User: The target is alanine--tRNA ligase from Bacillales, possibly just one domain of it.

Target sequence: MIFKSKLQDTVIILISNVDGKVSLIATVPKELTGKIKAGDIIKNMAPQVGGKGGGRPDMAQGGGTEPENITESLRFIKNYIKSL

Starting binder: SDYTPYQLVIDDGGIRVRPFDDGDDEEEEVIDFDDDEDEEDEDDLERFRAIARWFEENGGVDAVLIVVPRGDPEALAVVLAVFRRFLKRLRSQ

Predicted complex (target, then binder):
Amino acid sequence: MIFKSKLQDTVIILISNVDGKVSLIATVPKELTGKIKAGDIIKNMAPQVGGKGGGRPDMAQGGGTEPENITESLRFIKNYIKSL
Amino acid sequence: SDYTPYQLVIDDGGIRVRPFDDGDDEEEEVIDFDDDEDEEDEDDLERFRAIARWFEENGGVDAVLIVVPRGDPEALAVVLAVFRRFLKRLRSQ
Repeated sequence: MIFKSKLQDTVIILISNVDGKVSLIATVPKELTGKIKAGDIIKNMAPQVGGKGGGRPDMAQGGGTEPENITESLRFIKNYIKSL
Repeated sequence: SDYTPYQLVIDDGGIRVRPFDDGDDEEEEVIDFDDDEDEEDEDDLERFRAIARWFEENGGVDAVLIVVPRGDPEALAVVLAVFRRFLKRLRSQ
């Protein structure tokens, strides 16, 4: 059986908050990086939680110190993706 | 838009999916996929290895946002099945 990727159109973003330290990772399938770049996602999310980040078009990480703003950062990314 | 974001709620009882909207929407139940697949694509494996390393370095997950093509519930179900397998592996070992 040949397994084919079923995640080739799926963006996954994870956020952690451990004792006030926010950490972010975004992954974008290679087929989608021409339209959505993980580095752009993180560069826009990280400042909202009081930090910085970046990376490749297919994978990026960041962090911050303001976990109270996690909900706002999720709303930002939702609206960003809807605008595409 | 071409894409719909979903938020996952992860707790001791498992993984639930909510449409990521500030409206009061009905909870949508996602059809579970069994994790019967024999092999995964190399790109999928690379992505999940990166996530696993991130988990090890950061000690937890408070929020997961999954973005899928609009009107593609099968893609969402696949993501949930893979994520459940992934989290189960982390918690058991």

Model: All structures and outcomes here are computed, not measured, with each effect judged by comparing predicted interfaces.

User: What does Phe48His+Ala50Glu+Asp62Glu+Leu65Gly do to the binder?

Model: Predicted affinity falls, so the starting design remains the baseline. Gly65 keeps its backbone hydrogen bond to target Ile13 but has no side chain to pack against Ile13 and Ile77. His48 loses target Leu7, and Glu62 loses a hydrogen bond to target Asn17. Reduced hydrophobic packing is a likely cause, though the swaps cannot be separated.

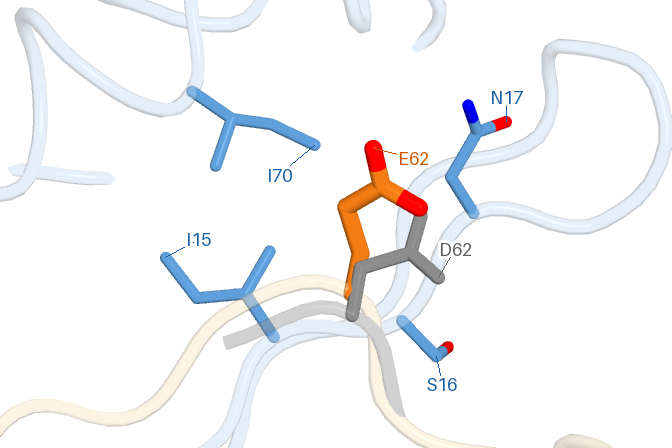
Asp62Glu near target Ile15, Ser16, Asn17 and Ile70, with the old side chain gray, the new one orange and target residues blue. Dashes in these pictures mark polar contacts in a single prediction; some don't hold up in repeat predictions, and the text doesn't count them.

User: And Glu39Asp+Ile66Val?

Model: Predicted affinity holds about level, and neither swap is kept. Asp39 picks up contact with target Met1, while the shorter Val66 only grazes target Ile12, which isoleucine packed against. These small changes may offset each other.

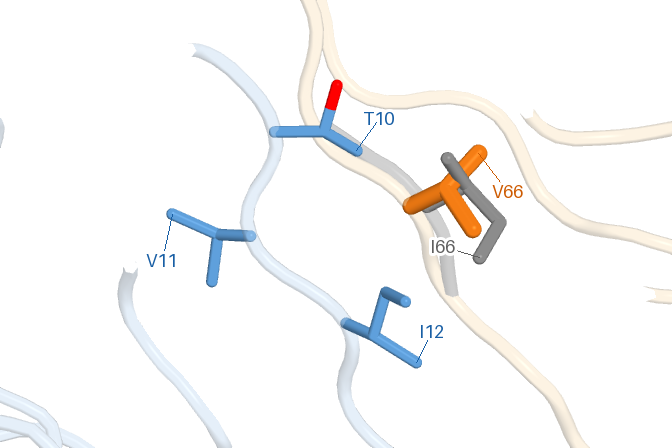
Ile66Val beside target Thr10, Val11 and Ile12.

User: What about Glu40Ile+Gly59Phe?

Model: The pair lowers predicted affinity. Position 40 has no stable target contact before or after, and position 59 still only brushes target Val18. Elsewhere, the binder's first three residues lose contacts with target Lys35 and Lys82, but the local contacts do not explain the drop.

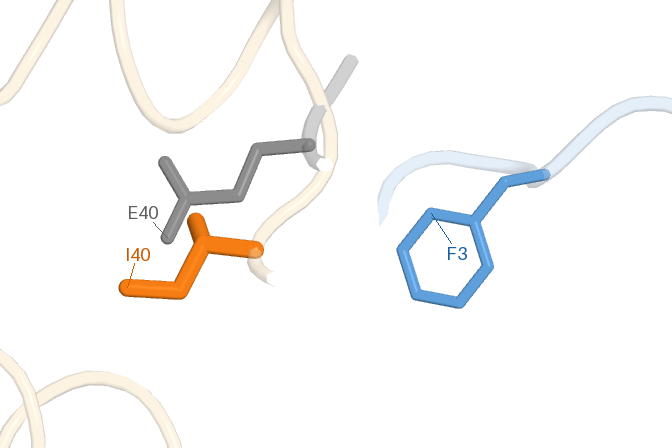
Glu40Ile near target Phe3.

User: How does Glu46Asp+Ala50Gln+Glu57Asp+Leu65Tyr fare?

Model: Predicted affinity falls. Binder Glu46 formed a salt bridge with target Arg56, which aspartate, one carbon shorter, apparently cannot reach. Tyr65 trades packing on target Ile13 and Ile77 for Ile15 and Leu74. Either change could contribute, while positions 50 and 57 behave as before.

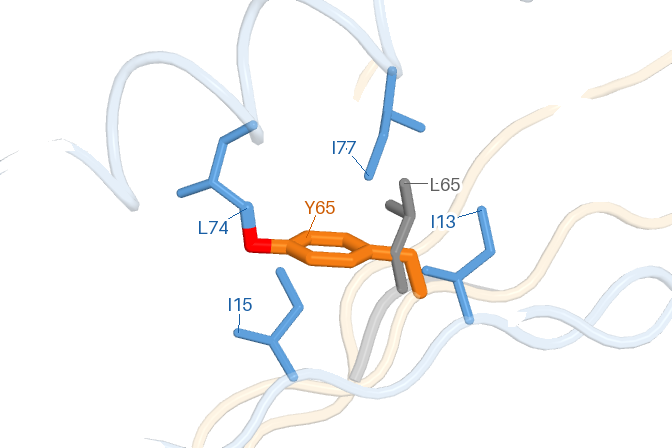
Leu65Tyr among target Ile13, Ile15, Leu74 and Ile77.

User: What happens with Asp44Trp+Val68Lys?

Model: Predicted affinity drops, and the binder can no longer be placed reliably. Its Asp44 had hydrogen-bonded to target Ser5 and rested against Leu7, a spot that may be too tight for tryptophan. Val68 had little target contact, but lysine there cannot be ruled out as the cause.

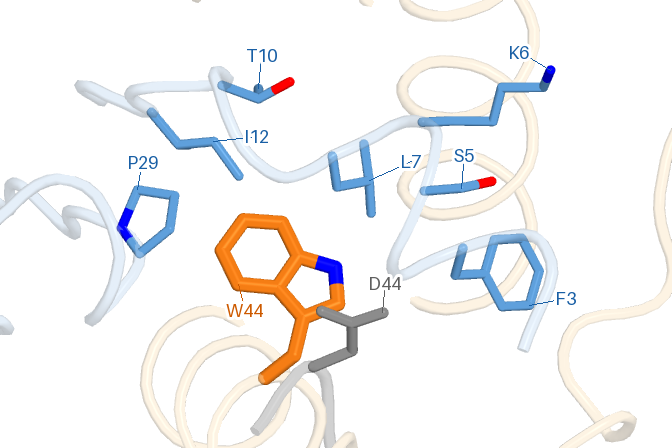
Asp44Trp with target Ser5, Lys6, Leu7 and their neighbors.

User: Next is Glu40Arg+Ile66Ala.

Model: This step also lowers predicted affinity. Arg40 finds no lasting partner, and Ala66 gives up the packing on target Ile12, only skimming Val11. Valine was tolerated at 66, so alanine may remove too much hydrophobic surface, although the charge reversal at 40 could also matter.

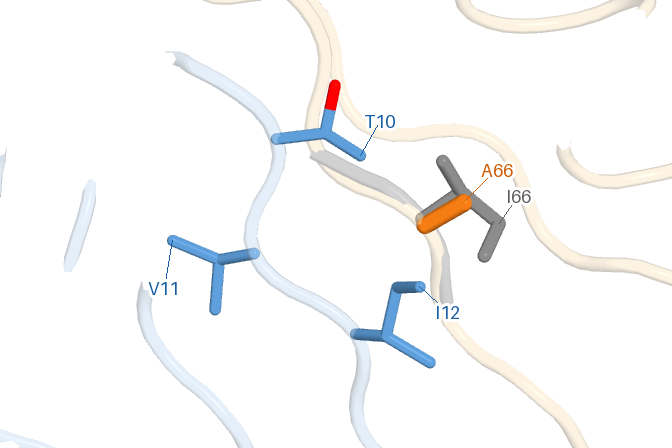
Ile66Ala beside target Thr10, Val11 and Ile12.

User: And Pro5Glu+Asp44Leu+Asn58His+Val67Leu?

Model: Predicted affinity falls. Glu5 gains a salt bridge with target Lys82, and Leu67 keeps valine's contacts with target Val11 and Ile81. However, Leu44 loses the hydrogen bond to target Ser5, and His58 trades one to Ser23 for a backbone bond to Ser16. The lost polar contacts may outweigh the new bridge.

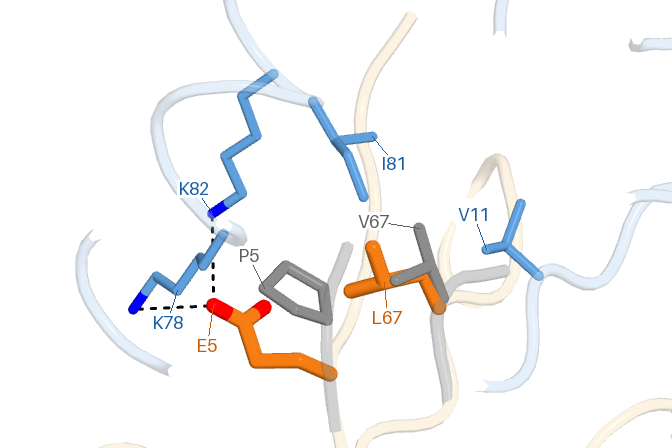
Val67Leu and Pro5Glu near target Val11, Lys78, Ile81 and Lys82.

User: What does Phe20Tyr+Trp54Phe do?

Model: Predicted affinity is essentially unchanged, so the baseline stays. Phe54 covers most of the same target patch, including Leu14 and Ile25, but loses Gln61 and tryptophan's hydrogen bond to the Leu24 backbone. Tyr20 keeps its packing and adds hydrogen bonds to target Thr71 and Lys78. An aromatic ring at 54 may matter more than its hydrogen bond.

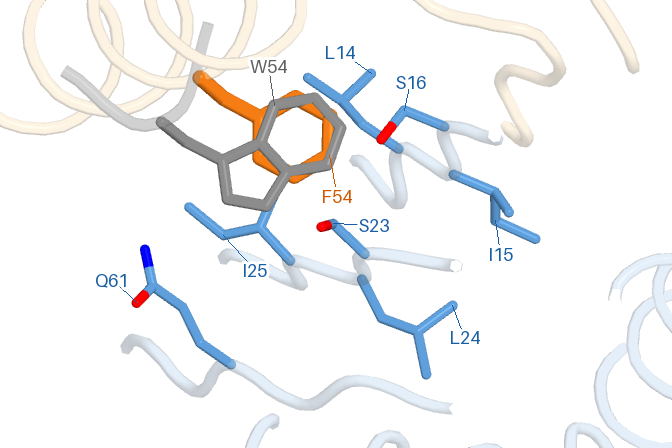
Trp54Phe against target Leu14, Ser16, Ser23, Leu24, Ile25 and nearby residues.

User: What about Ile51Glu+Leu65Met+Val67Ile+Phe83Asn?

Model: Predicted affinity falls sharply, with no dependable bound pose. Binder Ile51 and Phe83 both packed against target Leu14, so charged and polar replacements plausibly spoil that hydrophobic contact, and perhaps the binder's own core. The swaps at 65 and 67 are chemically milder, but are not tested separately.

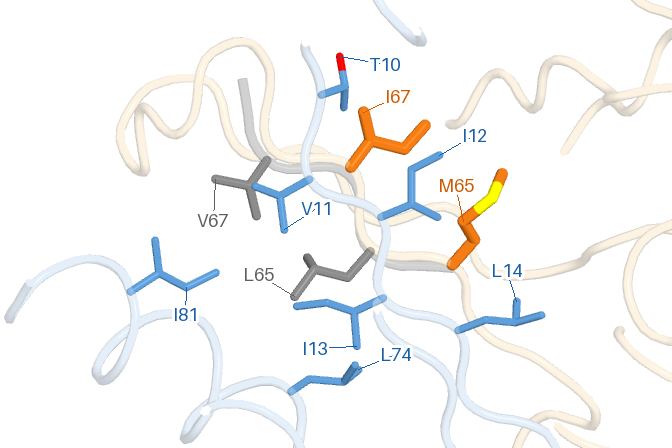
Leu65Met and Val67Ile along target Thr10 to Leu14, with Leu74 and Ile81.

User: How about Glu37Asp+Glu40Gln+Trp54Phe+Val68Ala?

Model: There is no real change in predicted affinity, and nothing is carried forward. Phe54 again covers the patch around target Leu14 and Ile25, further suggesting that tryptophan is dispensable. The other three positions make glancing contacts at most, before and after.

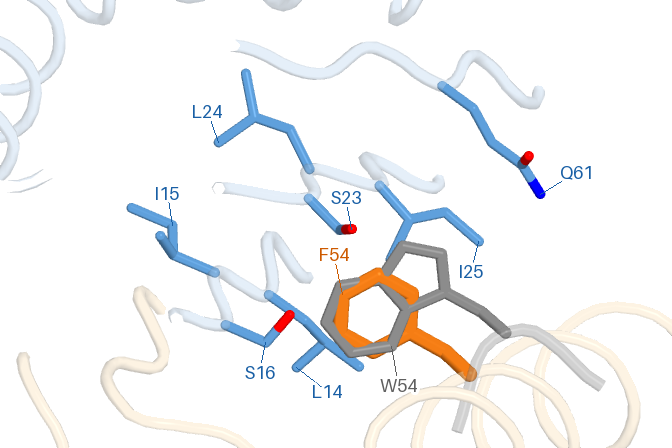
Trp54Phe beside target Leu14, Ile15, Ser16, Ser23, Leu24, Ile25 and Gln61.

User: And Pro5Lys+Glu40Asp?

Model: Down goes predicted affinity. Lys5 still lies against target Lys78, as proline did, and Asp40 just brushes target Phe3. Binder Asp2 and Tyr3 lose their contacts with target Lys35. A positive charge may be unwelcome among these lysines, but glutamate at 5 was also part of a decline, so losing proline's rigidity could be the issue.

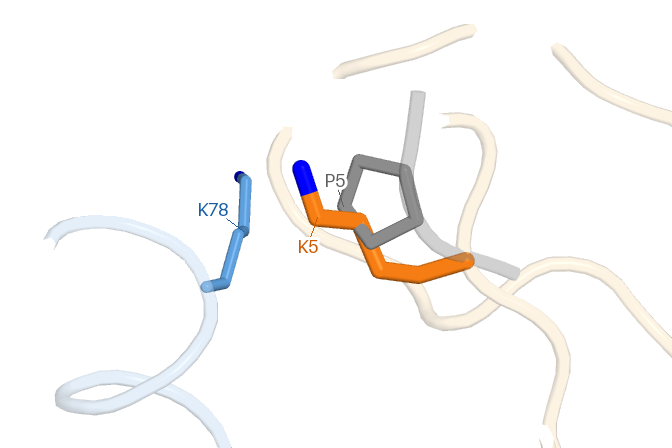
Pro5Lys next to target Lys78.

User: What comes of Phe20Met+Glu40Val+Arg47Tyr+Leu65Glu?

Model: Predicted affinity falls, and the pose becomes too uncertain to read. Binder Arg47 had hydrogen-bonded to the backbones of target Leu7, Thr10 and Thr27, a network tyrosine is unlikely to reproduce. Glu65 also puts a charge where leucine met target Ile13 and Ile77. Both are plausible causes.

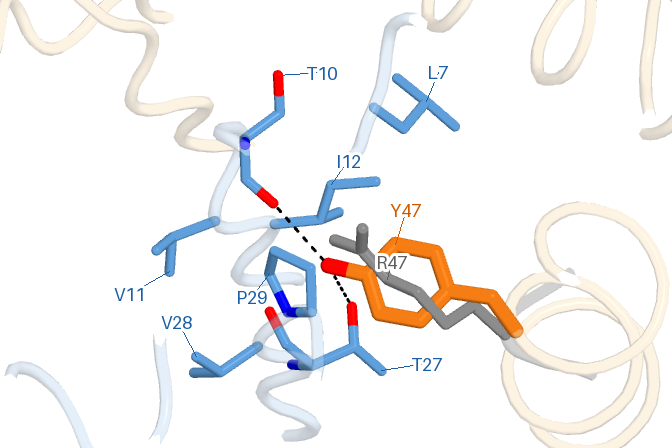
Arg47Tyr among target Leu7, Thr10, Thr27, Pro29 and their neighbors.

User: What does Glu40Phe+Ile51Leu+Trp54Phe+Pro69Ala do?

Model: Predicted affinity rises, and all four swaps enter the new baseline. Leu51 packs against target Ile12, Leu14 and Thr27, where isoleucine reached only Leu14. Phe40 lies against target Lys6, whereas glutamate had no firm contact. Phe54 retains most of its patch, and Ala69 loosens contact with target Asp9. Broader nonpolar packing is the likely benefit, though no single swap can be credited.

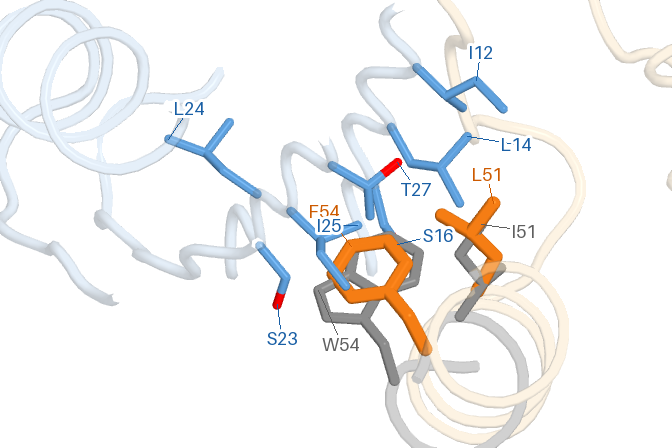
Trp54Phe and Ile51Leu against target Ile12, Leu14, Ile25, Thr27 and nearby residues.

User: And Val68Asn+Gly71Tyr on that baseline?

Model: The pair lowers predicted affinity and is dropped. Asn68 grazes target Asp9 and Thr10 just as valine did, and position 71 stays out of steady contact. Farther away, binder Asp44 loses hydrogen bonds to target Ser5 and Lys6, so the effect may be indirect.

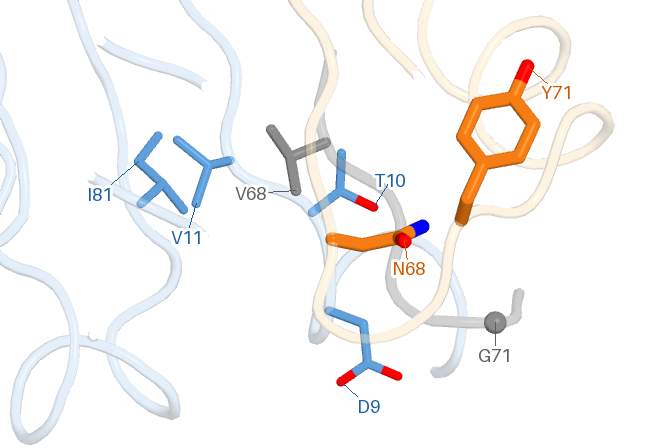
Val68Asn and Gly71Tyr with target Asp9, Thr10, Val11 and Ile81.

User: How does Ala63Met+Ile66Leu fare?

Model: Predicted affinity rises, making this the baseline. Both positions had only faint target contacts. Now Met63 packs against target Leu14 and Ser16, while Leu66 forms a backbone hydrogen bond with target Ile13 and packs against Ile13 and Leu74. Binder Leu65 held that backbone pairing in the starting design, so the strand appears to have slid by one residue, perhaps seating both new hydrophobic side chains better.

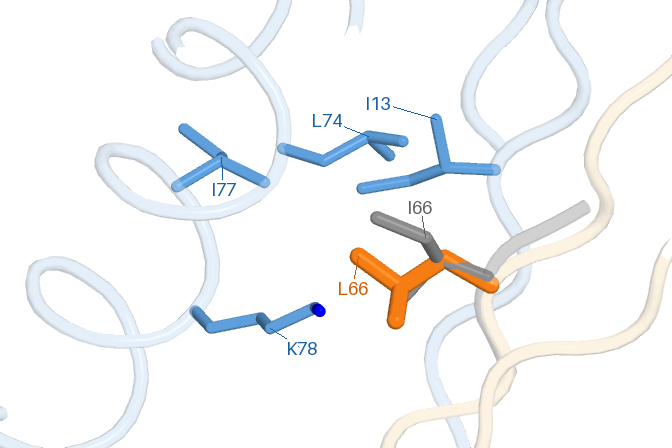
Ile66Leu among target Ile13, Leu74, Ile77 and Lys78.

User: What about Ser1Asp+Asp38Ser+Phe55Ile+Leu66Trp?

Model: Predicted affinity falls steeply. Trp66 pairs with target Ile15 instead of Ile13 and packs against Ile15, Ile70 and Leu74, suggesting that its bulk forces the strand out of register. Asp1 loses target Lys82, Ser38 has no stable contact, and Ile55 gains packing on target Leu14. The loss cannot be pinned on tryptophan alone.

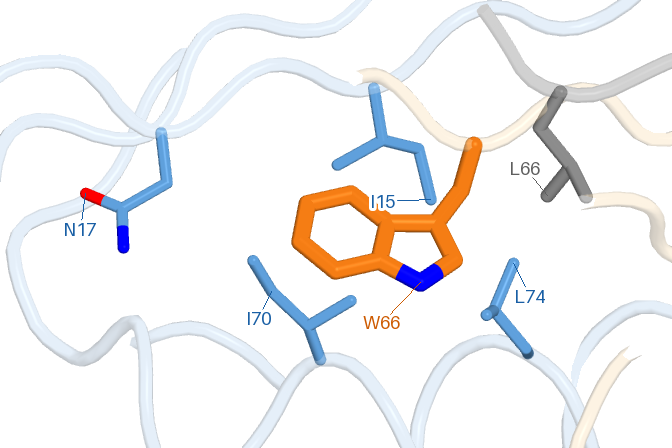
Leu66Trp near target Ile15, Asn17, Ile70 and Leu74, with the old binder overlaid on the new pose.

User: And Gly14Arg+Ala52Tyr?

Model: The result is a large fall in predicted affinity. Neither binder position has a steady target contact before or after, so direct contacts do not explain it. Binder Phe33 and Asp41 lose their hold on target Lys4 to Lys6, perhaps because large side chains replacing small ones disturb the binder's fold.

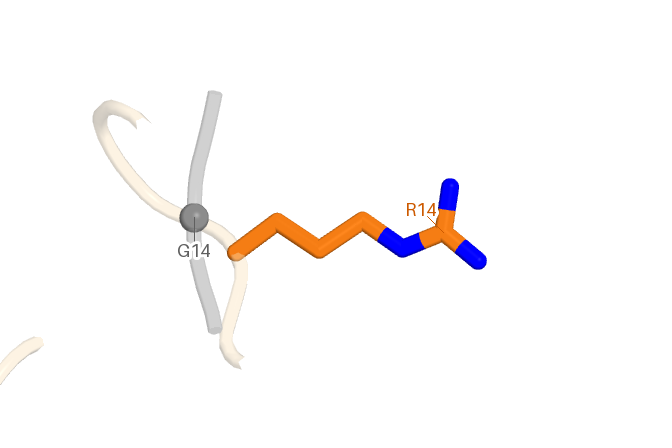
Gly14Arg with the old binder overlaid on the new pose and no target residue close enough to draw.

User: Which design comes out best overall?

Model: The baseline carrying Glu40Phe+Ile51Leu+Trp54Phe+Ala63Met+Ile66Leu+Pro69Ala. Its predicted affinity is far above the starting design's, and its interface is modelled with confidence.

Final binder: SDYTPYQLVIDDGGIRVRPFDDGDDEEEEVIDFDDDEDEFDEDDLERFRALARFFEENGGVDMVLLVVARGDPEALAVVLAVFRRFLKRLRSQ

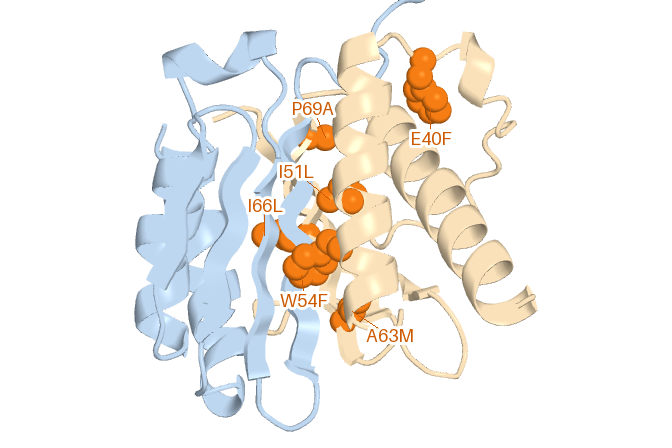
The whole final complex, with the target pale blue, the binder pale orange and side chains that differ from the start as orange spheres.

User: So what does this target want from a binder?

Model: The predictions favor a strand that pairs with the target's exposed strand edge, with binder positions 62, 64, 66, 68 and 70 meeting target Asn17, Ile15, Ile13, Val11 and Asp9. Hydrophobic side chains should cover target Ile12, Leu14 and Ile25: leucine at 51, an aromatic ring at 54, methionine at 63, leucine at 65 and phenylalanine at 83. Leucine at 66 suits target Ile13 and Leu74.

Around that center, they favor keeping binder Arg47 for its hydrogen bonds to the target backbone, Asp44 for target Ser5 and Glu46 for target Arg56, with Phe40 against target Lys6 and Phe48 against Leu7.

They disfavor polar or charged residues in the hydrophobic center, very small or very bulky ones on the pairing strand, and large replacements for small residues away from the interface. Because the swaps came in groups, these preferences for individual positions remain inferences.